Mutations of a minibinder against a heme-binding protein from Alphaproteobacteria

Target sequence: MSTPLIIETHSLSLEAAKAIADRAIAKAQEMNVNIHVHVTDYTGEILVYQRMPGAPLPARDIAEKKAYTAANYKVATDIWAAKLAKKPNVAQGLSHHPKIILIGGGVPIIIEDKLVGAIGIAGAQEEQDIQIANHALAALK

Starting binder sequence: DVDALVIQAAKYLKTGDKDLVAEAKRILKEAYANETKEDNRAVIKVYIARVKQYQAVDFKDTEYDKMADQ

Predicted structure:
Amino acid sequence: MSTPLIIETHSLSLEAAKAIADRAIAKAQEMNVNIHVHVTDYTGEILVYQRMPGAPLPARDIAEKKAYTAANYKVATDIWAAKLAKKPNVAQGLSHHPKIILIGGGVPIIIEDKLVGAIGIAGAQEEQDIQIANHALAALK
Amino acid sequence: DVDALVIQAAKYLKTGDKDLVAEAKRILKEAYANETKEDNRAVIKVYIARVKQYQAVDFKDTEYDKMADQ
């Protein structure tokens, strides 16, 4: 068969997603901030969502968009925002998309060069969201 | 201190300067080689992968950038 009829995809397990989310919450507690955490499969679809009481509710959708963006573009949202800084029309156009956000705190989860999911963190300062997201991924290693 | 290290590396990465991004990679790899606590090693490894991703993204030629321009 010269053209495959199906493709293989790889998704984060629920157990790994729980471990990542728990580590994000622990890091947020250590930093004395309140967050929303979304851990998703490779499509950006939710596997685990956790909310700390006290996190601003609008950050829920922001954390979701961060994970969705990172999963679907295979790039951390702050890295992509930095690369798009020299193309402001592109950045503005993308920001109008209902599920894309170019604010740091979204990180793709890549195991053995395979995209398996993403994490999105919101509720603290951008730099803190980024730090929490990256620390949470150490649960896998 | 791993937190101080990753904050410094993040500051270098934010500059977008190729030399400072390379320096961030160097200090993370050196720290990884010297770190003995597994939890800290795992964190440093995540940040090394992050710098590699930054270096690998070519905005001019990426499929996603071309799609976004259309």

All structures and binding outcomes below were computed, and none was measured.

1. The first step changed Q to L at position 53, in the binder's third helix, and the predicted hold on the target became far looser. Q53 had hydrogen-bonded to the backbone of target K74 and A76 while resting against V75. Leucine is similar in size but has no amide to offer those backbone groups, which probably explains why the variant could not be placed reliably. The starting design remained the template.

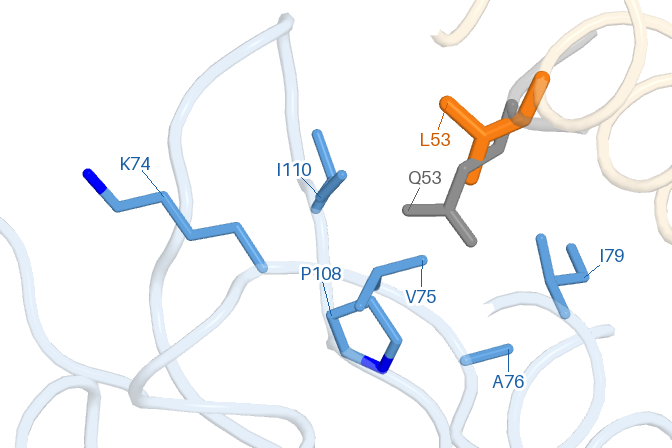
Q to L at position 53 near target K74, V75 and A76, with the old side chain gray, the new one orange and target residues blue. Dashes in these pictures mark polar contacts in a single prediction; only those that persist from model to model count as bonds in the text.

2. The next mutation, V to I at position 46, was predicted to reduce binding greatly. V46, also in the third helix, had nestled against N134, L137 and A138 of a target helix. The variant had no dependable bound arrangement. One extra carbon may have been awkward to accommodate in this template, although the contacts did not establish that. The mutation was dropped.

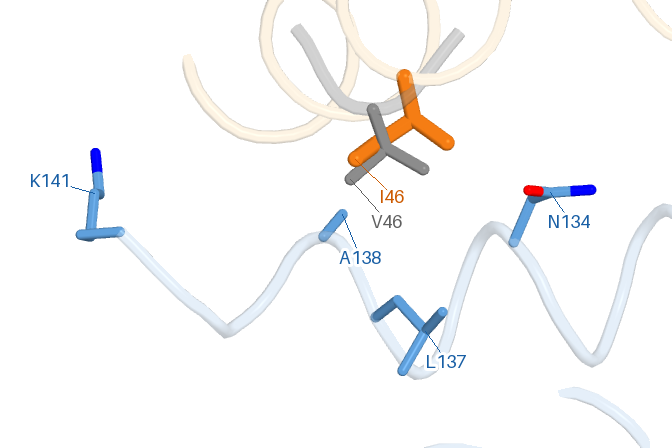
V to I at position 46, with target N134, L137 and A138.

3. A to E at position 33 and K to A at position 66, applied together, yielded a binder predicted to be tighter. These positions, in the binder's second and fourth helices, made no persistent contact with the target before or after, so the contacts did not explain the gain. The pair made the binder more negative and might have acted through overall charge or helix stability, but neither mutation could be credited separately. Both entered the template.

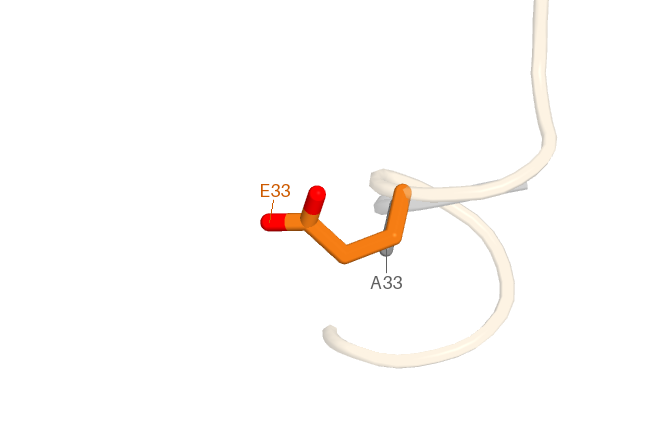
A to E at position 33, with no target residue near enough to be drawn.

4. This step combined V to L at position 43 with Q to I at position 53, and the modelled hold became much looser. In the binder's third helix, V43 had touched target A138, while Q53 had lain against V75 and I79 and hydrogen-bonded to the backbone of A76. No reliable complex emerged. Isoleucine, like leucine in step 1, could not supply that bond, though the larger residue at 43 may also have contributed. Neither mutation was kept.

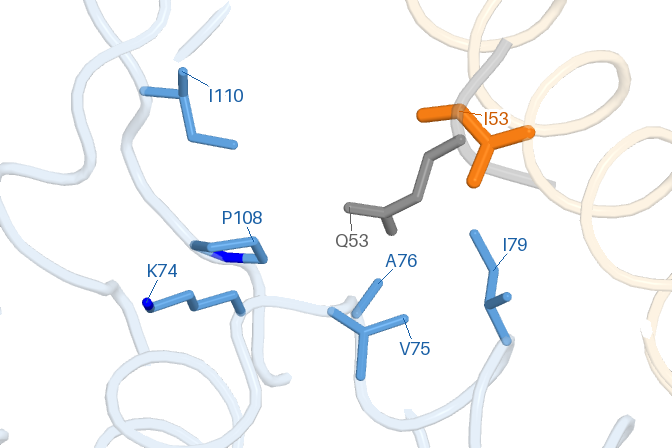
Q to I at position 53, with target K74, V75, A76 and I79.

5. For R to F at position 50, the prediction was a large reduction in binding. R50 had reached from the binder's third helix to form a salt bridge with target D78. Phenylalanine put a rigid, uncharged ring in place of a flexible, positive side chain, presumably leaving the carboxylate without a partner. The variant's position on the target was uncertain, and the template was unchanged.

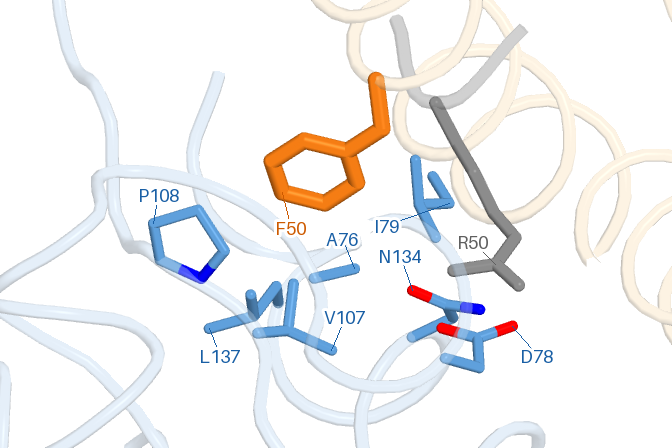
R to F at position 50, with target D78, I79, N134 and L137.

6. R to L at position 50 yielded a far looser binder in the prediction. Leucine is smaller than phenylalanine and well suited to a helix, yet it too removed the salt bridge to target D78 and gave no trustworthy complex. This suggested that the missing charge or reach mattered more than the bulk of the ring. R50 was retained.

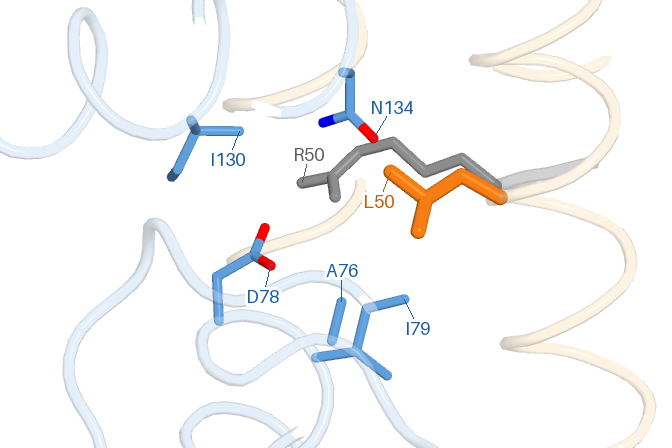
R to L at position 50, with target A76, D78 and I79.

7. The mutation was D to N at position 58, and the computed hold became far tighter. D58, in the binder's third helix, had made no lasting target contact. N58 hydrogen-bonded to the backbone of target I79 and K83 and rested against K83, while binder V57 gained contact with I79. An amide can donate hydrogen bonds to backbone carbonyls, which a charged carboxylate cannot, and a neutral group is also easier to bury. Either property may have helped. This variant became the template.

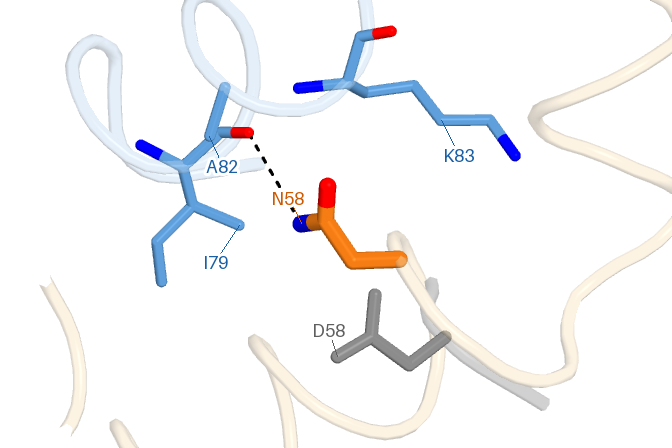
D to N at position 58, with target I79, A82 and K83.

8. V to T at position 46 was predicted to reduce binding. Where V46 had touched target N134, L137 and A138, T46 reached only N134. Threonine has nearly the shape of valine but replaces a methyl group with a hydroxyl, which was probably a poor match for the nonpolar side chains of L137 and A138. The template kept its valine.

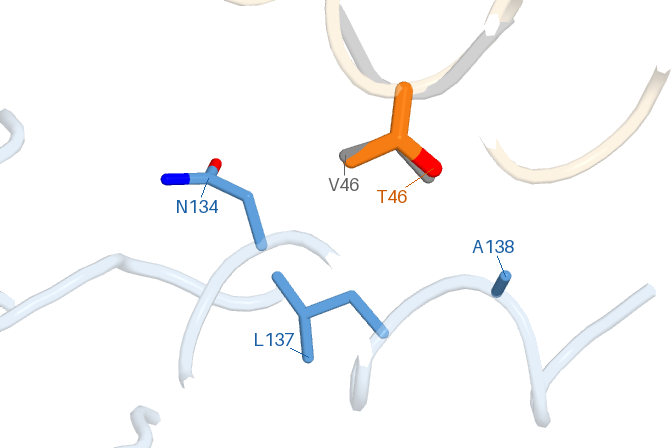
V to T at position 46, with target N134, L137 and A138.

9. E to D at position 38 yielded a binder with about the same predicted affinity as the template. Neither residue, near the start of the binder's third helix, engaged the target consistently. Shortening the side chain while keeping its charge apparently mattered little there, and the mutation was not adopted.

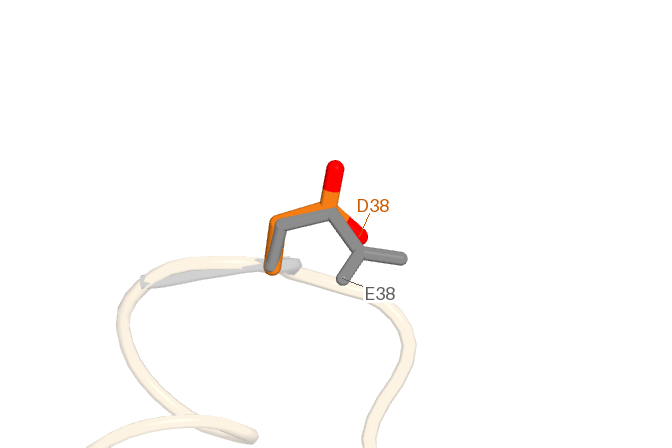
E to D at position 38, with no target residue within drawing range.

10. This step changed D to N at position 69, in the binder's fourth helix, and the modelled hold was neither appreciably tighter nor looser. The salt bridge to target K87 became a hydrogen bond to the same lysine, and binder M67 came to rest against target W80. A neutral polar partner thus seemed adequate for K87, perhaps helped by the added packing. The template stayed as it was.

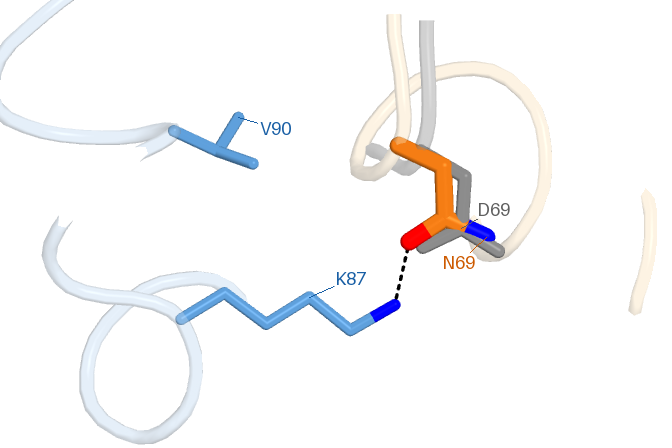
D to N at position 69, with target K87 and V90.

11. R to I at position 50 was predicted to weaken binding severely. The salt bridge to target D78 was again removed, and the binder could not be positioned with confidence. Aromatic and differently branched aliphatic side chains had now fared alike, consistent with a need for a long, positive residue opposite D78. The mutation was discarded.

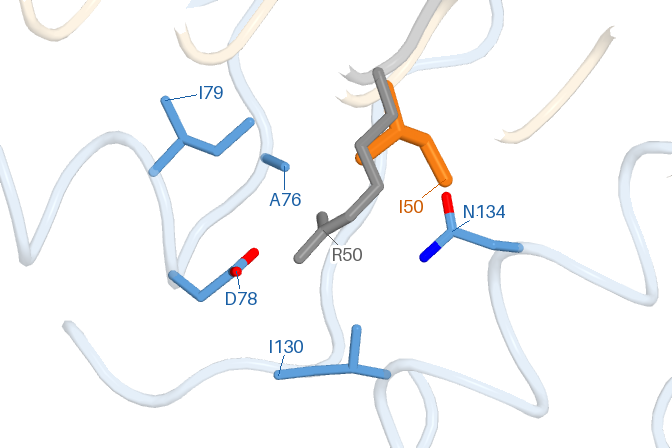
R to I at position 50, with the variant laid onto the earlier design's pose beside target A76, D78 and I79.

12. Q to K at position 53, together with Y to M at position 64, yielded a much looser predicted binder. Q53 had bonded to the backbone of target K74 and A76 and touched V75 and I79. Y64, in the binder's fourth helix, had also bonded to the K74 backbone and leaned on W80. The variant found no convincing placement. Lysine can donate hydrogen bonds but cannot accept them as glutamine does, and methionine lacks tyrosine's ring and hydroxyl. The two effects could not be separated, and both mutations were dropped.

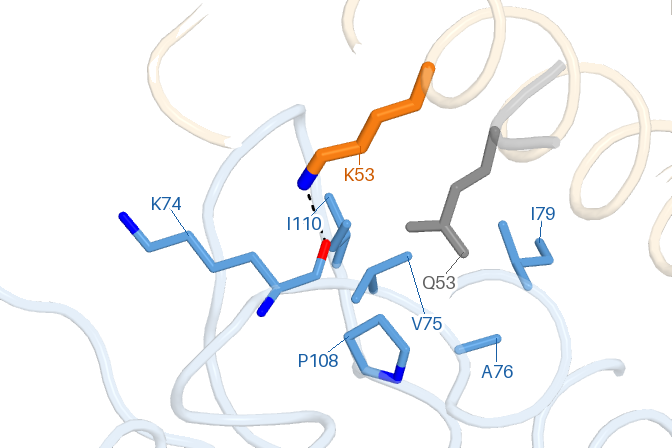
Q to K at position 53, with target K74, V75, A76 and I79.

13. The mutations were A to K at position 49 and D to N at position 69, and the predicted hold became far looser. Position 49, in the binder's third helix, had no stable target contact as either residue, while N69 lost touch with target K87. Binder Q53 also lost contact with I79, V57 with V75, and N58 its bond to the I79 backbone. Because N69 alone had been tolerated in step 10, the lysine, or its combination with N69, had probably disturbed the seating of the helix. Neither was carried forward.

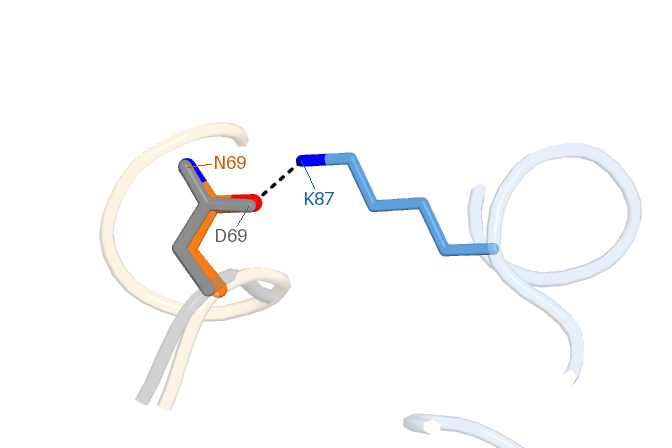
D to N at position 69, with target K87.

14. For Y to S at position 47, the prediction was reduced binding. Y47 had extended from the binder's third helix to lie against target N134, whereas S47 made no regular contact. Serine was presumably too short to cover that surface, and it is also less favorable in a helix. Y47 stayed in the template.

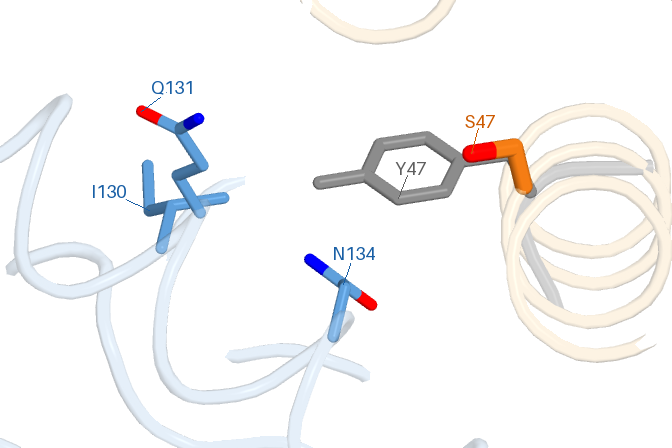
Y to S at position 47, with target I130, Q131 and N134.

15. N to M at position 58 yielded a binder computed to be roughly equivalent to the template. Methionine gave up the backbone hydrogen bonds to target I79 and K83 but packed against A82 and K83. Elsewhere, binder K45 bonded to the backbone of target K141, M67 met W80, and V57 lost V75. The asparagine's bonds therefore appeared replaceable: what N and M shared, unlike the original D, was a neutral side chain lying against K83. N58 was retained.

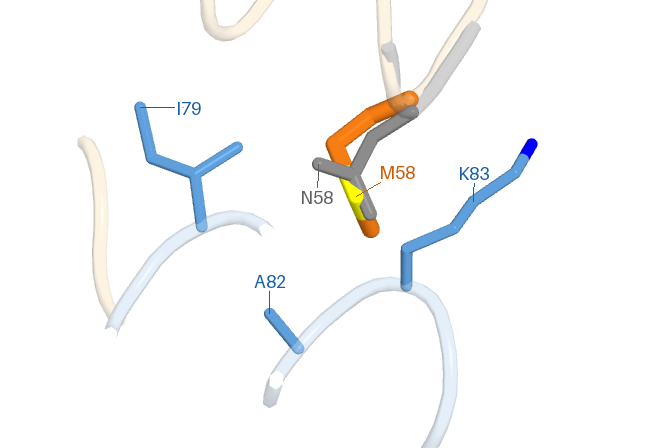
N to M at position 58, with target I79, A82 and K83.

16. This step paired V to I at position 46 with Y to E at position 64, and the predicted hold was essentially unchanged. I46 touched target N134 and L137 but not A138, and E64 kept neither the tyrosine's bond to the K74 backbone nor its packing on W80. The same isoleucine had been very costly in step 2, so its effect seemed to depend on background, whether the mutations adopted since or E64 itself. The contacts did not explain the difference. The template was kept.

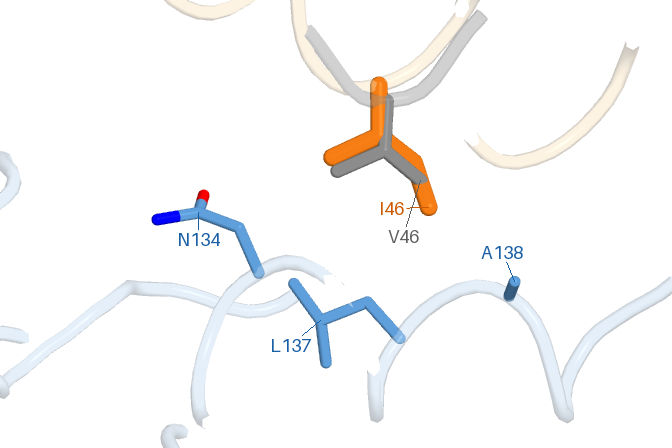
V to I at position 46, with target N134, L137 and A138.

17. D to N at position 1 and D to N at position 69 were together predicted to make little difference to binding. Position 1, in the binder's terminal loop, stayed clear of the target with either residue. N69 again hydrogen-bonded to target K87 in place of the salt bridge, supporting the view that this charge was dispensable. Neither mutation was adopted.

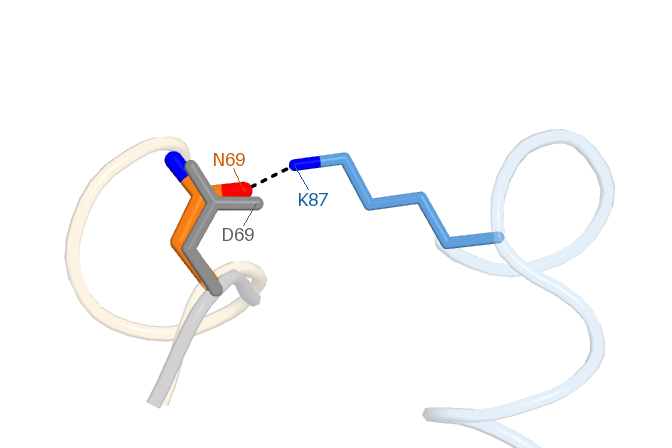
D to N at position 69, with target K87.

The best design overall was the template from step 7, which carried A to E at position 33, K to A at position 66 and D to N at position 58. It was predicted to bind far better than the starting design, with a confidently modelled interface.

Final binder sequence: DVDALVIQAAKYLKTGDKDLVAEAKRILKEAYENETKEDNRAVIKVYIARVKQYQAVNFKDTEYDAMADQ

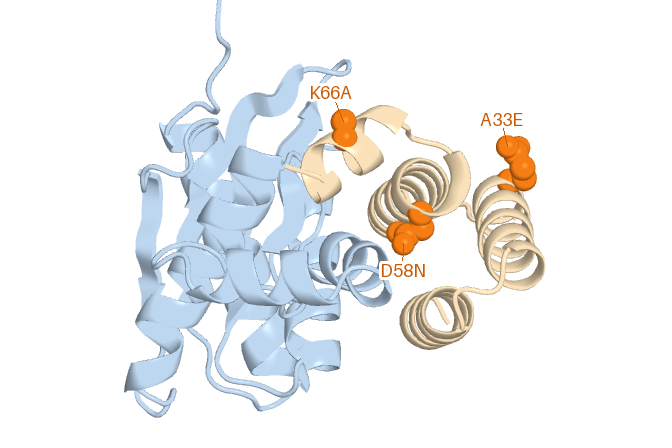
The whole final complex, with the target pale blue, the binder pale orange and the side chains that differ from the start as orange spheres.

Taken together, the predictions favored an interface carried by the binder's third helix. They favored arginine at 50 to pair with target D78, and glutamine at 53 to bond with the backbone of K74 and A76. Position 46 suited a compact nonpolar residue against target N134, L137 and A138, with valine the safest choice, and position 47 suited a large side chain such as tyrosine over N134. At 58, a neutral residue able to lie against target K83, either asparagine or methionine, was preferred to aspartate.

The fourth helix appeared more forgiving: target K87 accepted aspartate or asparagine at binder position 69, and Y64 could be replaced in one combination. Salt bridges from binder D3, K14, D39 and D65 to target K27, E127, R23 and K83, respectively, were present in the final model but untested. The predictions argued against hydrophobic replacements at 50 or 53, a polar residue at 46, a small one at 47 and, less certainly, lysine at 49 or 53.